Mutational analysis of a nanobody designed against a DUF503 domain-containing protein

The target is a DUF503 domain-containing protein from an Acidimicrobiia bacterium.

Target sequence: MDARALEVGLRLSNVHSLKAKRSVVRHVITDLHKAFPHIGIAEVDHQDQWQRATLGLALVAQRPGMLDRVTQEITRFLDRRPDVELLSIAAAYLDPEA

Starting nanobody, numbered sequentially along the chain: QVQLVESGGGLVQAGGSLRLSCAASGFGSSIITMRWYRQAPGKEREWVAAIYVGDGETYYADSVKGRFTISRDNAKNTVYLQMNSLKPEDTAVYYCNVLARPSATLIRGYWGQGTQVTVSA

Here is the predicted structure of the unmutated complex.
């Protein structure tokens, strides 16, 4: 088993309230679940800011190459959306036998 | 050090064309996506177009589809935005943005300083 946690930093376009932010973030999470049904997703930081969102993603795969491929697909999926700016992705890898 | 240098902005009449360039240096082979954004006076920055380095696939905002073309010179890490049939609504500062992998655990966006495009009626 190979696992990876991603911290995804986003800036939100044309968002002027926390209500509007929550709607955008919900749509992004919903679309991620549709495209990647086996990943865990949560908003993990910046909940009090309307122009920022931080998502935590949890990926599990049988092989490390699959984690790299899924990470690339997630990056591309987020990067092409007009409603968010992808600021960064930081990864933490699980190595049970270091 | 990494650098992004935009060029090609200017003043043009409606219906005209401009070609923007962005030279990316210091990135080596770490670039994932090259993108263009724009910011009109009094508005928030908006995405315009993207090109992926790996497969060359391109994407466009609905407002520019059919008029703008993004392309890349693979040998130079240089991205271009060909803007045709320009409208006054296209007036903005255009920003180059690069999504890159500076380390094994980080993907990060980098911004240029912008180039002004002004489209007169």
């Amino acid at each position: 088993m190979d696992a990876r946690a991603l911290e995804v930093g986003l800036r939100l376009s044309n968002v002027h309230s926390l209500k509007a932010k929550r709607s955008v973030v919900r749509h992004v999470i919903t679309d991620l679940h549709k495209a990647f049904p086996h990943i865990g997703i949560a908003e993990v930081d910046h909940q009090d800011q309307w122009q920022r969102a931080t998502l935590g993603l949890a990926l599990v795969a049988q092989r490390p190459g699959m984690l790299d491929r899924v990470t690339q697909e997630i990056t591309r999926f987020l990067d092409r959306r007009p409603d968010v700016e992808l600021l960064s992705i930081a990864a933490a890898y699980l190595d049970p036998e270091a | 050090q990494v650098q992004l240098v935009e060029s090609g902005g200017g003043l043009v009449q409606a219906g005209g064309s401009l070609r923007l360039s962005c030279a990316a240096s210091g990135f080596g082979s770490s670039i994932i996506t090259m993108r263009w954004y724009r910011q009109a006076p009094g508005k928030e920055r908006e995405w315009v177009a993207a090109i992926y380095v790996g497969d060359g696939e391109t994407y466009y905002a609905d407002s520019v589809k059919g008029r703008f073309t993004i392309s890349r010179d693979n040998a130079k890490n240089t991205v271009y935005l060909q803007m045709n049939s320009l409208k006054p609504e296209d007036t903005a500062v255009y920003y180059c943005n690069v999504l890159a992998r500076p380390s094994a655990t980080l993907i990060r966006g980098y911004w240029g300083q912008g180039t002004q495009v002004t489209v007169s009626a």

All structures and binding outcomes described here are computed predictions, not measurements.

The first design combines Y52F, R101I and I107V and is predicted to be damaging. In the parent sequence, Tyr52 of CDR2 rests against the target's helical Arg76, while Arg101 of CDR3 has no stable contact. Ile107, also in CDR3, packs against target Ile89 and pairs with its backbone. The mutant cannot be placed reliably on the target, and no single mutation can be blamed.

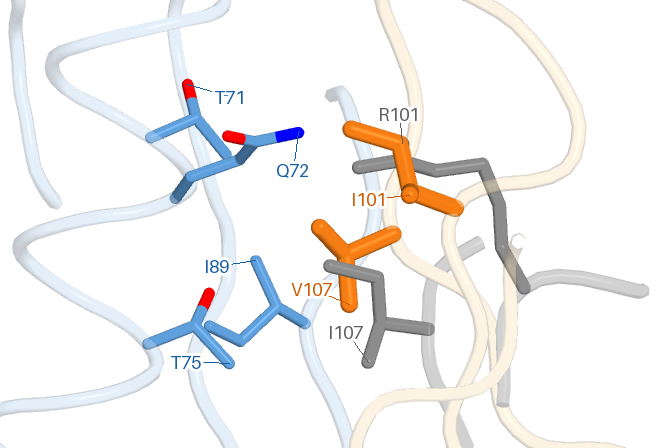
I107V and R101I near target Gln72, Thr75 and Ile89, with old side chains in gray, new ones in orange and target residues in blue. Only one of the repeated predictions is pictured each time, with dashes for its possible hydrogen bonds; the text goes by what most predictions agree on, which may be fewer bonds.

L99R, in CDR3, is also predicted to be damaging. Leu99 lies against target Asp79 and Leu86, where a helix meets a strand, and arginine leaves the model without a dependable binding mode. Despite the acid nearby, this site may need a compact nonpolar side chain.

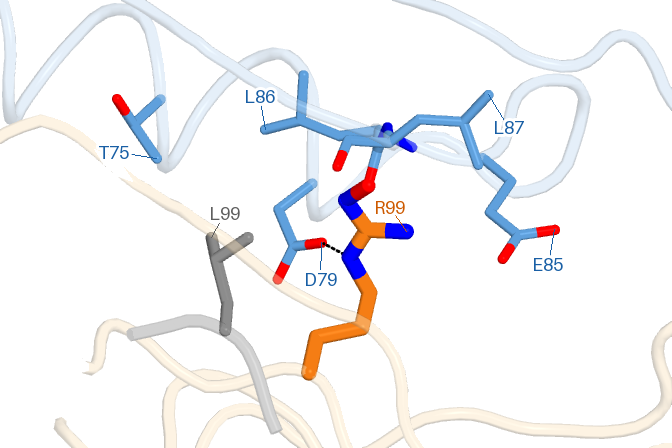
L99R with target Asp79, Glu85 and Leu86.

The CDR1 mutation R35K is predicted to be strongly advantageous. Arg35 forms a salt bridge with target Asp79, which lysine keeps while adding a hydrogen bond to the same residue's backbone. Elsewhere, nanobody Trp111 gains packing and a hydrogen bond with target Glu85, and nanobody Tyr59 loses its hydrogen bond to Arg80. The small ammonium group probably fits here better than the broad guanidinium. R35K enters the parent sequence.

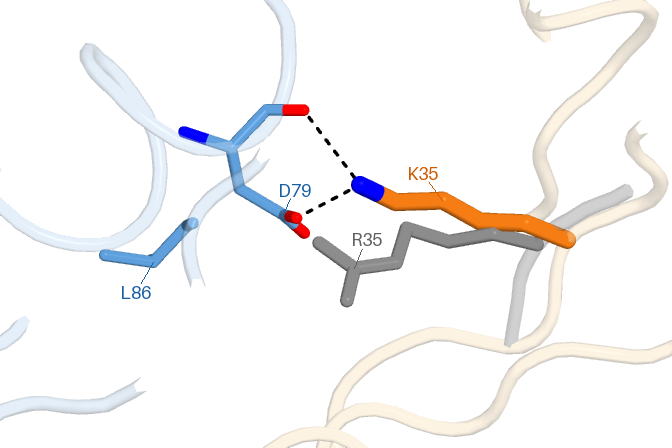
R35K with target Asp79 and Leu86.

Together, Y52K, L106M and I107Q are predicted to be severely damaging. In the parent, Tyr52 contacts target Arg76 and Asp79, Leu106 rests on Ala90, and Ile107 packs against Thr75 and Ile89. No credible complex emerges for the mutant. Lysine beside the positive Arg76 and glutamine in place of a hydrophobic contact are both plausible causes.

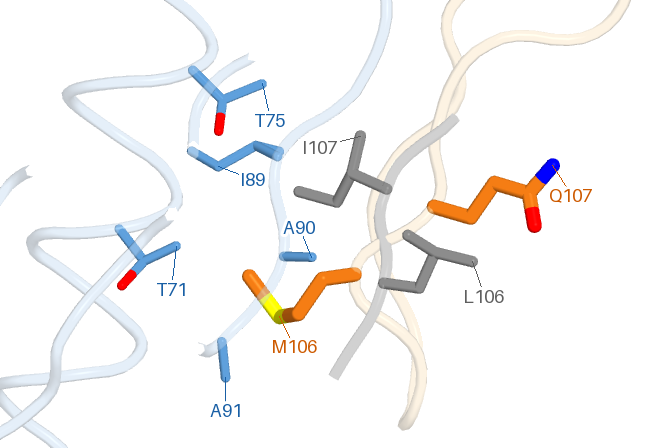
I107Q and L106M with target Thr75, Ile89 and Ala90.

For L106F alone, the predicted effect is damaging. Leucine packs only on target Ala90, whereas phenylalanine spreads across Ser88, Ile89 and Ala90. The wider contact does not explain the loss, although a rigid ring may sit awkwardly over the paired strands.

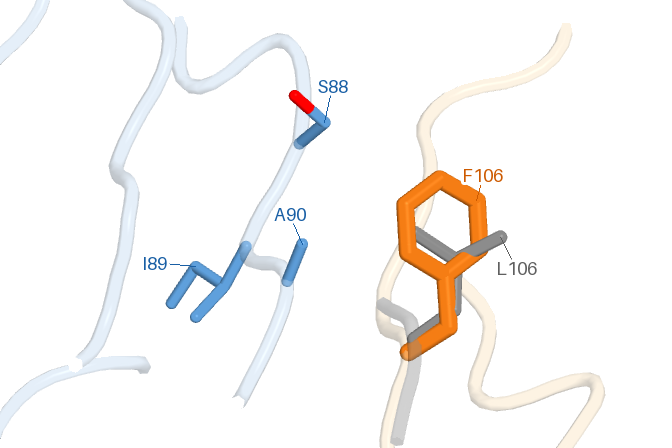
L106F with target Ser88, Ile89 and Ala90.

A design carrying L106I, R108V and G109L in CDR3 is predicted to be highly damaging. Ile106 gives up the packing on target Ala90 and only grazes Ile89, while Val108, like the arginine before it, makes marginal contact. Leu109 keeps the glycine's backbone hydrogen bond to Leu87 and adds packing on Glu85 and Leu87. The lost Ala90 contact may matter, but the three effects cannot be separated.

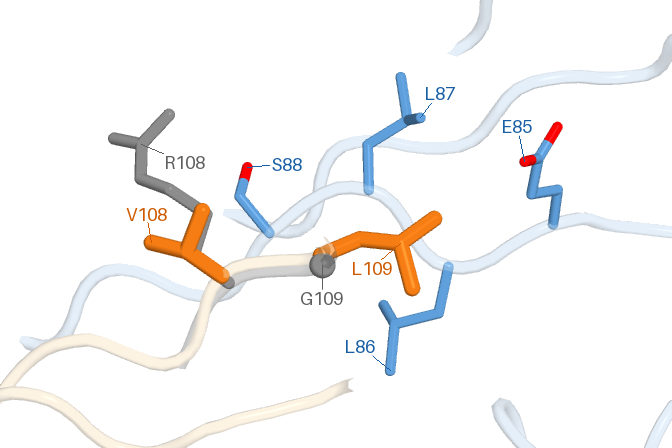
G109L and R108V with target Glu85, Leu87 and Ser88.

T33S, in CDR1, is predicted to be advantageous. Threonine both hydrogen bonds to target Asp79 and packs against it, while serine keeps only the hydrogen bond. Framework Glu44 also loses its bond to the backbone of target Asn14. Since no contact is gained, the benefit may come from relieving crowding around Asp79. T33S is carried forward.

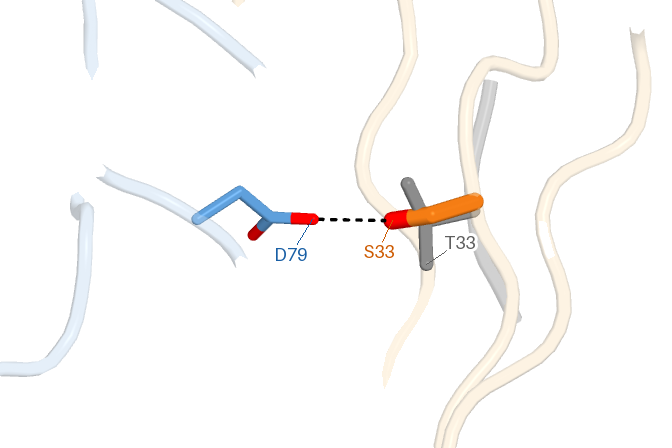
T33S with target Asp79.

The combination of K35R, G56D and A104P is predicted to be very damaging. Arg35 retains the salt bridge to target Asp79 but lacks the lysine's backbone hydrogen bond. Position 56 in CDR2 stays clear of the target, Pro104 in CDR3 just brushes Tyr93, and framework Glu44 gains a hydrogen bond to Gln51. Of the mutated positions, only 35 loses a contact, which makes it the likeliest cause.

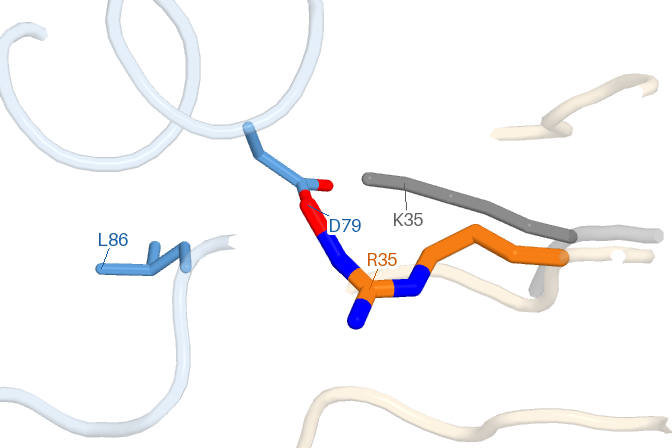
K35R with target Asp79 and Leu86.

On its own, K35R is likewise predicted to be severely damaging. The salt bridge again survives while the hydrogen bond to the target's Asp79 backbone disappears. This reversion is thus enough to account for the preceding result, and it suggests that positive charge alone is insufficient here.

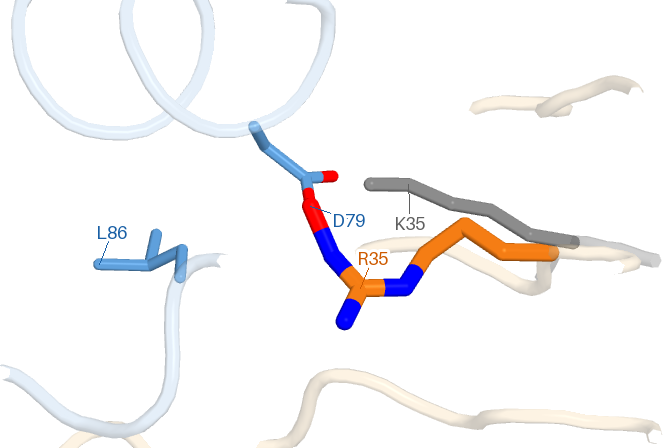
The single mutation K35R beside target Asp79 and Leu86.

G109E is predicted to be tolerated, with little net change. Glutamate preserves the backbone bond to target Leu87 and packs on Glu85 and Leu87, but brings its negative charge close to that of Glu85. Nanobody Glu44 gains hydrogen bonds to Asn14 and His16, and nanobody Arg108 settles against Ser88. These gains and the repulsion may cancel, and the parent sequence is retained.

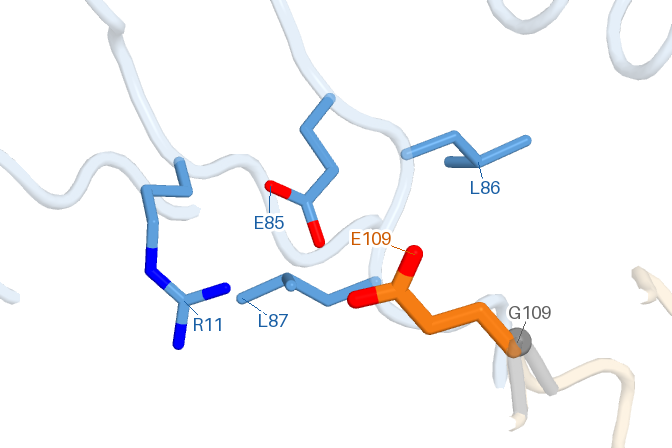
G109E with target Arg11, Glu85 and Leu87.

When Y52W and R101Q accompany G109E, the design is predicted to be advantageous. Trp52 loses the tyrosine's hydrogen bond to target Asp79 but extends its packing from Arg76 and Asp79 to Thr75. Gln101 drops the arginine's faint contacts with Thr71 and Gln72, and Glu109 behaves as before. In the nanobody, Tyr59 gains a hydrogen bond to Arg76, Glu44 regains its bond to Asn14, and Lys35 no longer packs on Asp79. Because G109E alone was neutral, the larger ring covering the helix is a plausible source of the gain, although R101Q may contribute. All three mutations join the parent sequence.

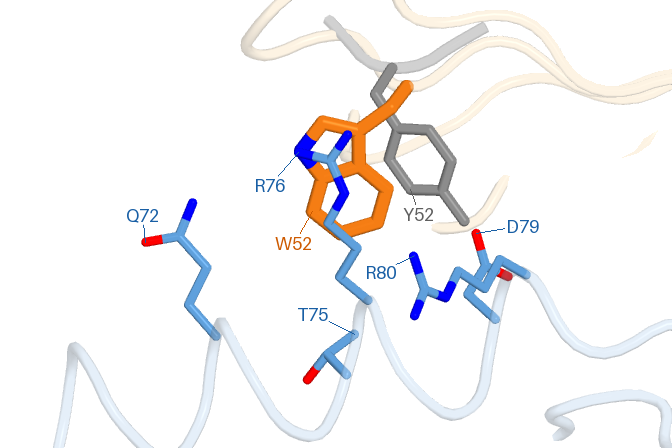
Y52W with target Thr75, Arg76 and Asp79.

The CDR3 mutations S103T, A104P and T105D are predicted to be tolerated, without clear benefit. Position 103 stays off the target, and position 104 only skims Tyr93 in either form. Asp105 keeps the backbone pairing with target Ala91, exchanging the threonine's packing there for a hydrogen bond to Tyr93. Nanobody Lys35 loses its bond to the Asp79 backbone, so that bond may not be the whole of lysine's advantage. The parent sequence is unchanged.

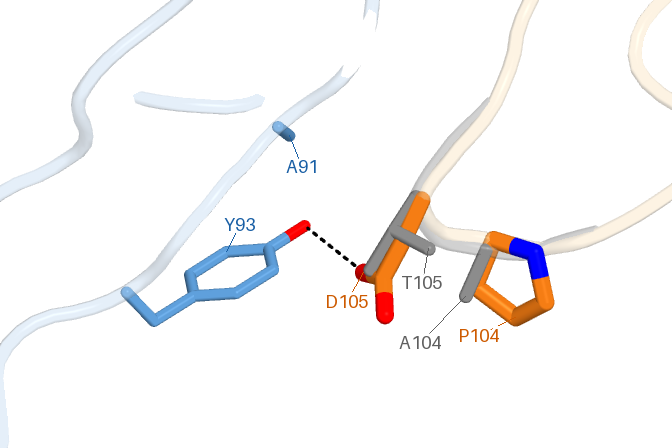
T105D and A104P with target Ala91 and Tyr93.

Y59W, in CDR2, is predicted to make little difference. Tyrosine hydrogen bonds to target Arg76 and packs on Arg80, whereas tryptophan packs on both, and nanobody Glu57 gains a salt bridge to Arg80. Either aromatic ring appears to suit these arginines, and Tyr59 is kept.

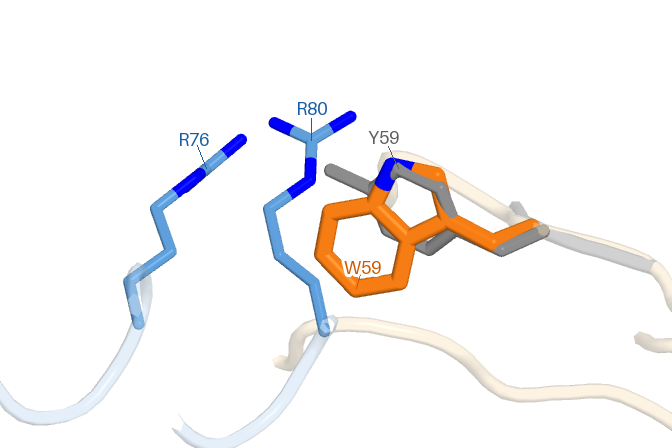
Y59W with target Arg76 and Arg80.

Introducing S33G, T105P and L106I is predicted to be highly damaging. The parent residues contact target Asp79, Ala91 and Ala90, respectively, and the mutant has no trustworthy placement. Glycine removes the hydroxyl that bonds to Asp79, proline lacks an amide hydrogen for strand pairing, and isoleucine lost the Ala90 contact in an earlier design. Any of these could contribute.

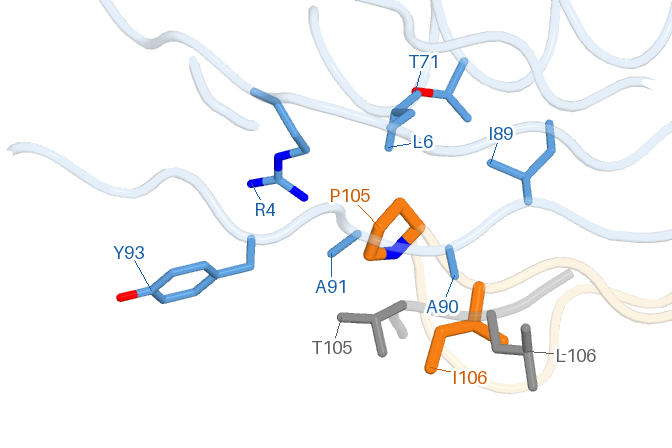
T105P and L106I with target Ala90, Ala91 and Tyr93.

With L99Y, the prediction is strongly damaging. Tyrosine maintains the packing on target Asp79 and Leu86 and adds a hydrogen bond to the Leu86 backbone. Nanobody Lys35, however, trades its bond to the Asp79 backbone for packing. The bulky ring may crowd this junction and disturb the lysine.

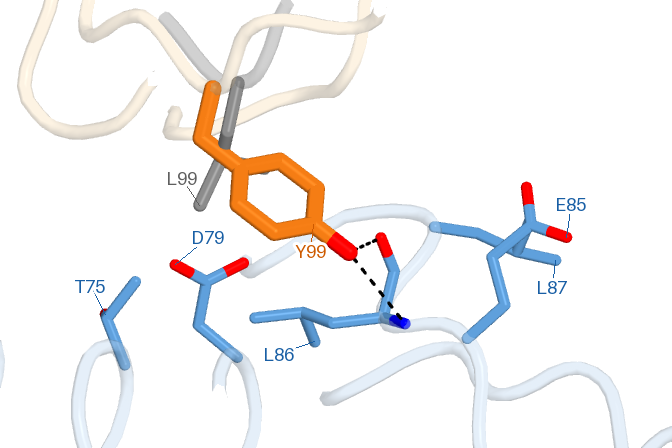
L99Y with target Asp79 and Leu86.

L99K, too, is predicted to be severely damaging. Replacing the leucine that packs on target Asp79 and Leu86 leaves no convincing complex. Arginine, tyrosine and lysine are all longer and more polar than leucine, which supports the inference of a confined site that favors nonpolar contact.

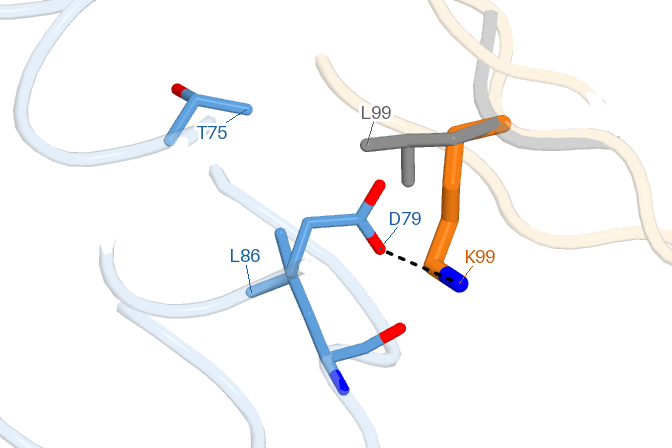
L99K with target Thr75, Asp79 and Leu86.

Reverting three positions through S33T, W52Y and E109G is predicted to be damaging. Thr33 still hydrogen bonds to target Asp79, but Tyr52 packs only on Arg76, losing Thr75 and Asp79. Gly109 keeps the backbone bond to Leu87 without the side-chain packing. The result agrees with the earlier gains but does not apportion them, and the parent sequence stands.

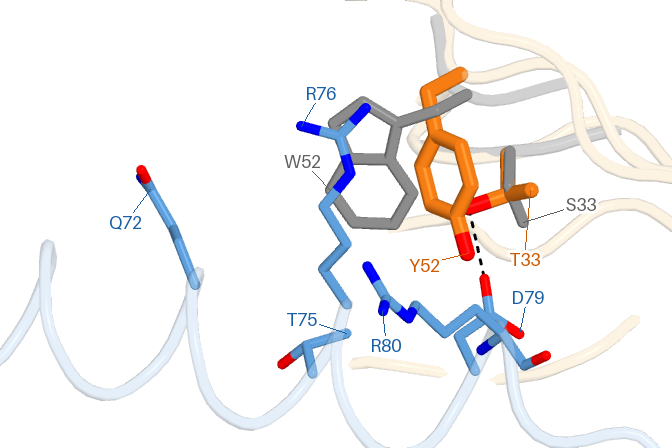
W52Y and S33T with target Thr75, Arg76 and Asp79.

The best design overall carries T33S, R35K, Y52W, R101Q and G109E. It is predicted to be far better than the starting nanobody, and its interface is modelled with confidence.

Final sequence: QVQLVESGGGLVQAGGSLRLSCAASGFGSSIISMKWYRQAPGKEREWVAAIWVGDGETYYADSVKGRFTISRDNAKNTVYLQMNSLKPEDTAVYYCNVLAQPSATLIREYWGQGTQVTVSA

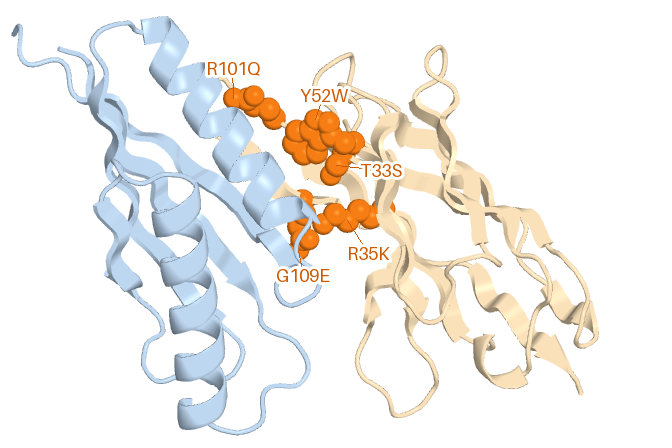
The final complex, with the target in pale blue, the nanobody in pale orange and side chains that differ from the start as orange spheres.

The predictions favor a binder that grips both a helix and the adjoining strand of this target. On the helix, Asp79 is central. It is best served by lysine at nanobody position 35, a small hydroxyl at 33, and leucine at 99, which also reaches target Leu86. Target Arg76 and Arg80 suit aromatic rings at 52 and 59, with tryptophan at 52 in the best design, while nanobody Asp55 and Glu57 form salt bridges to Arg76. Framework Arg45 adds another to target Glu85.

Along the strand, the predictions favor keeping the backbone pairing of nanobody positions 105, 107 and 109 with target Ala91, Ile89 and Leu87, together with the hydrophobic side chains of Leu106 and Ile107. Positions 103 and 104 appear permissive, 105 accepts threonine or aspartate in the combination tested, and 109 accepts glycine or glutamate. The clearest substitutions to avoid are arginine at 35, long charged or aromatic residues at 99, and phenylalanine at 106. Lysine at 52, proline at 105, isoleucine or methionine at 106, and replacements of Ile107 are also suspect, although they were tested only alongside other mutations.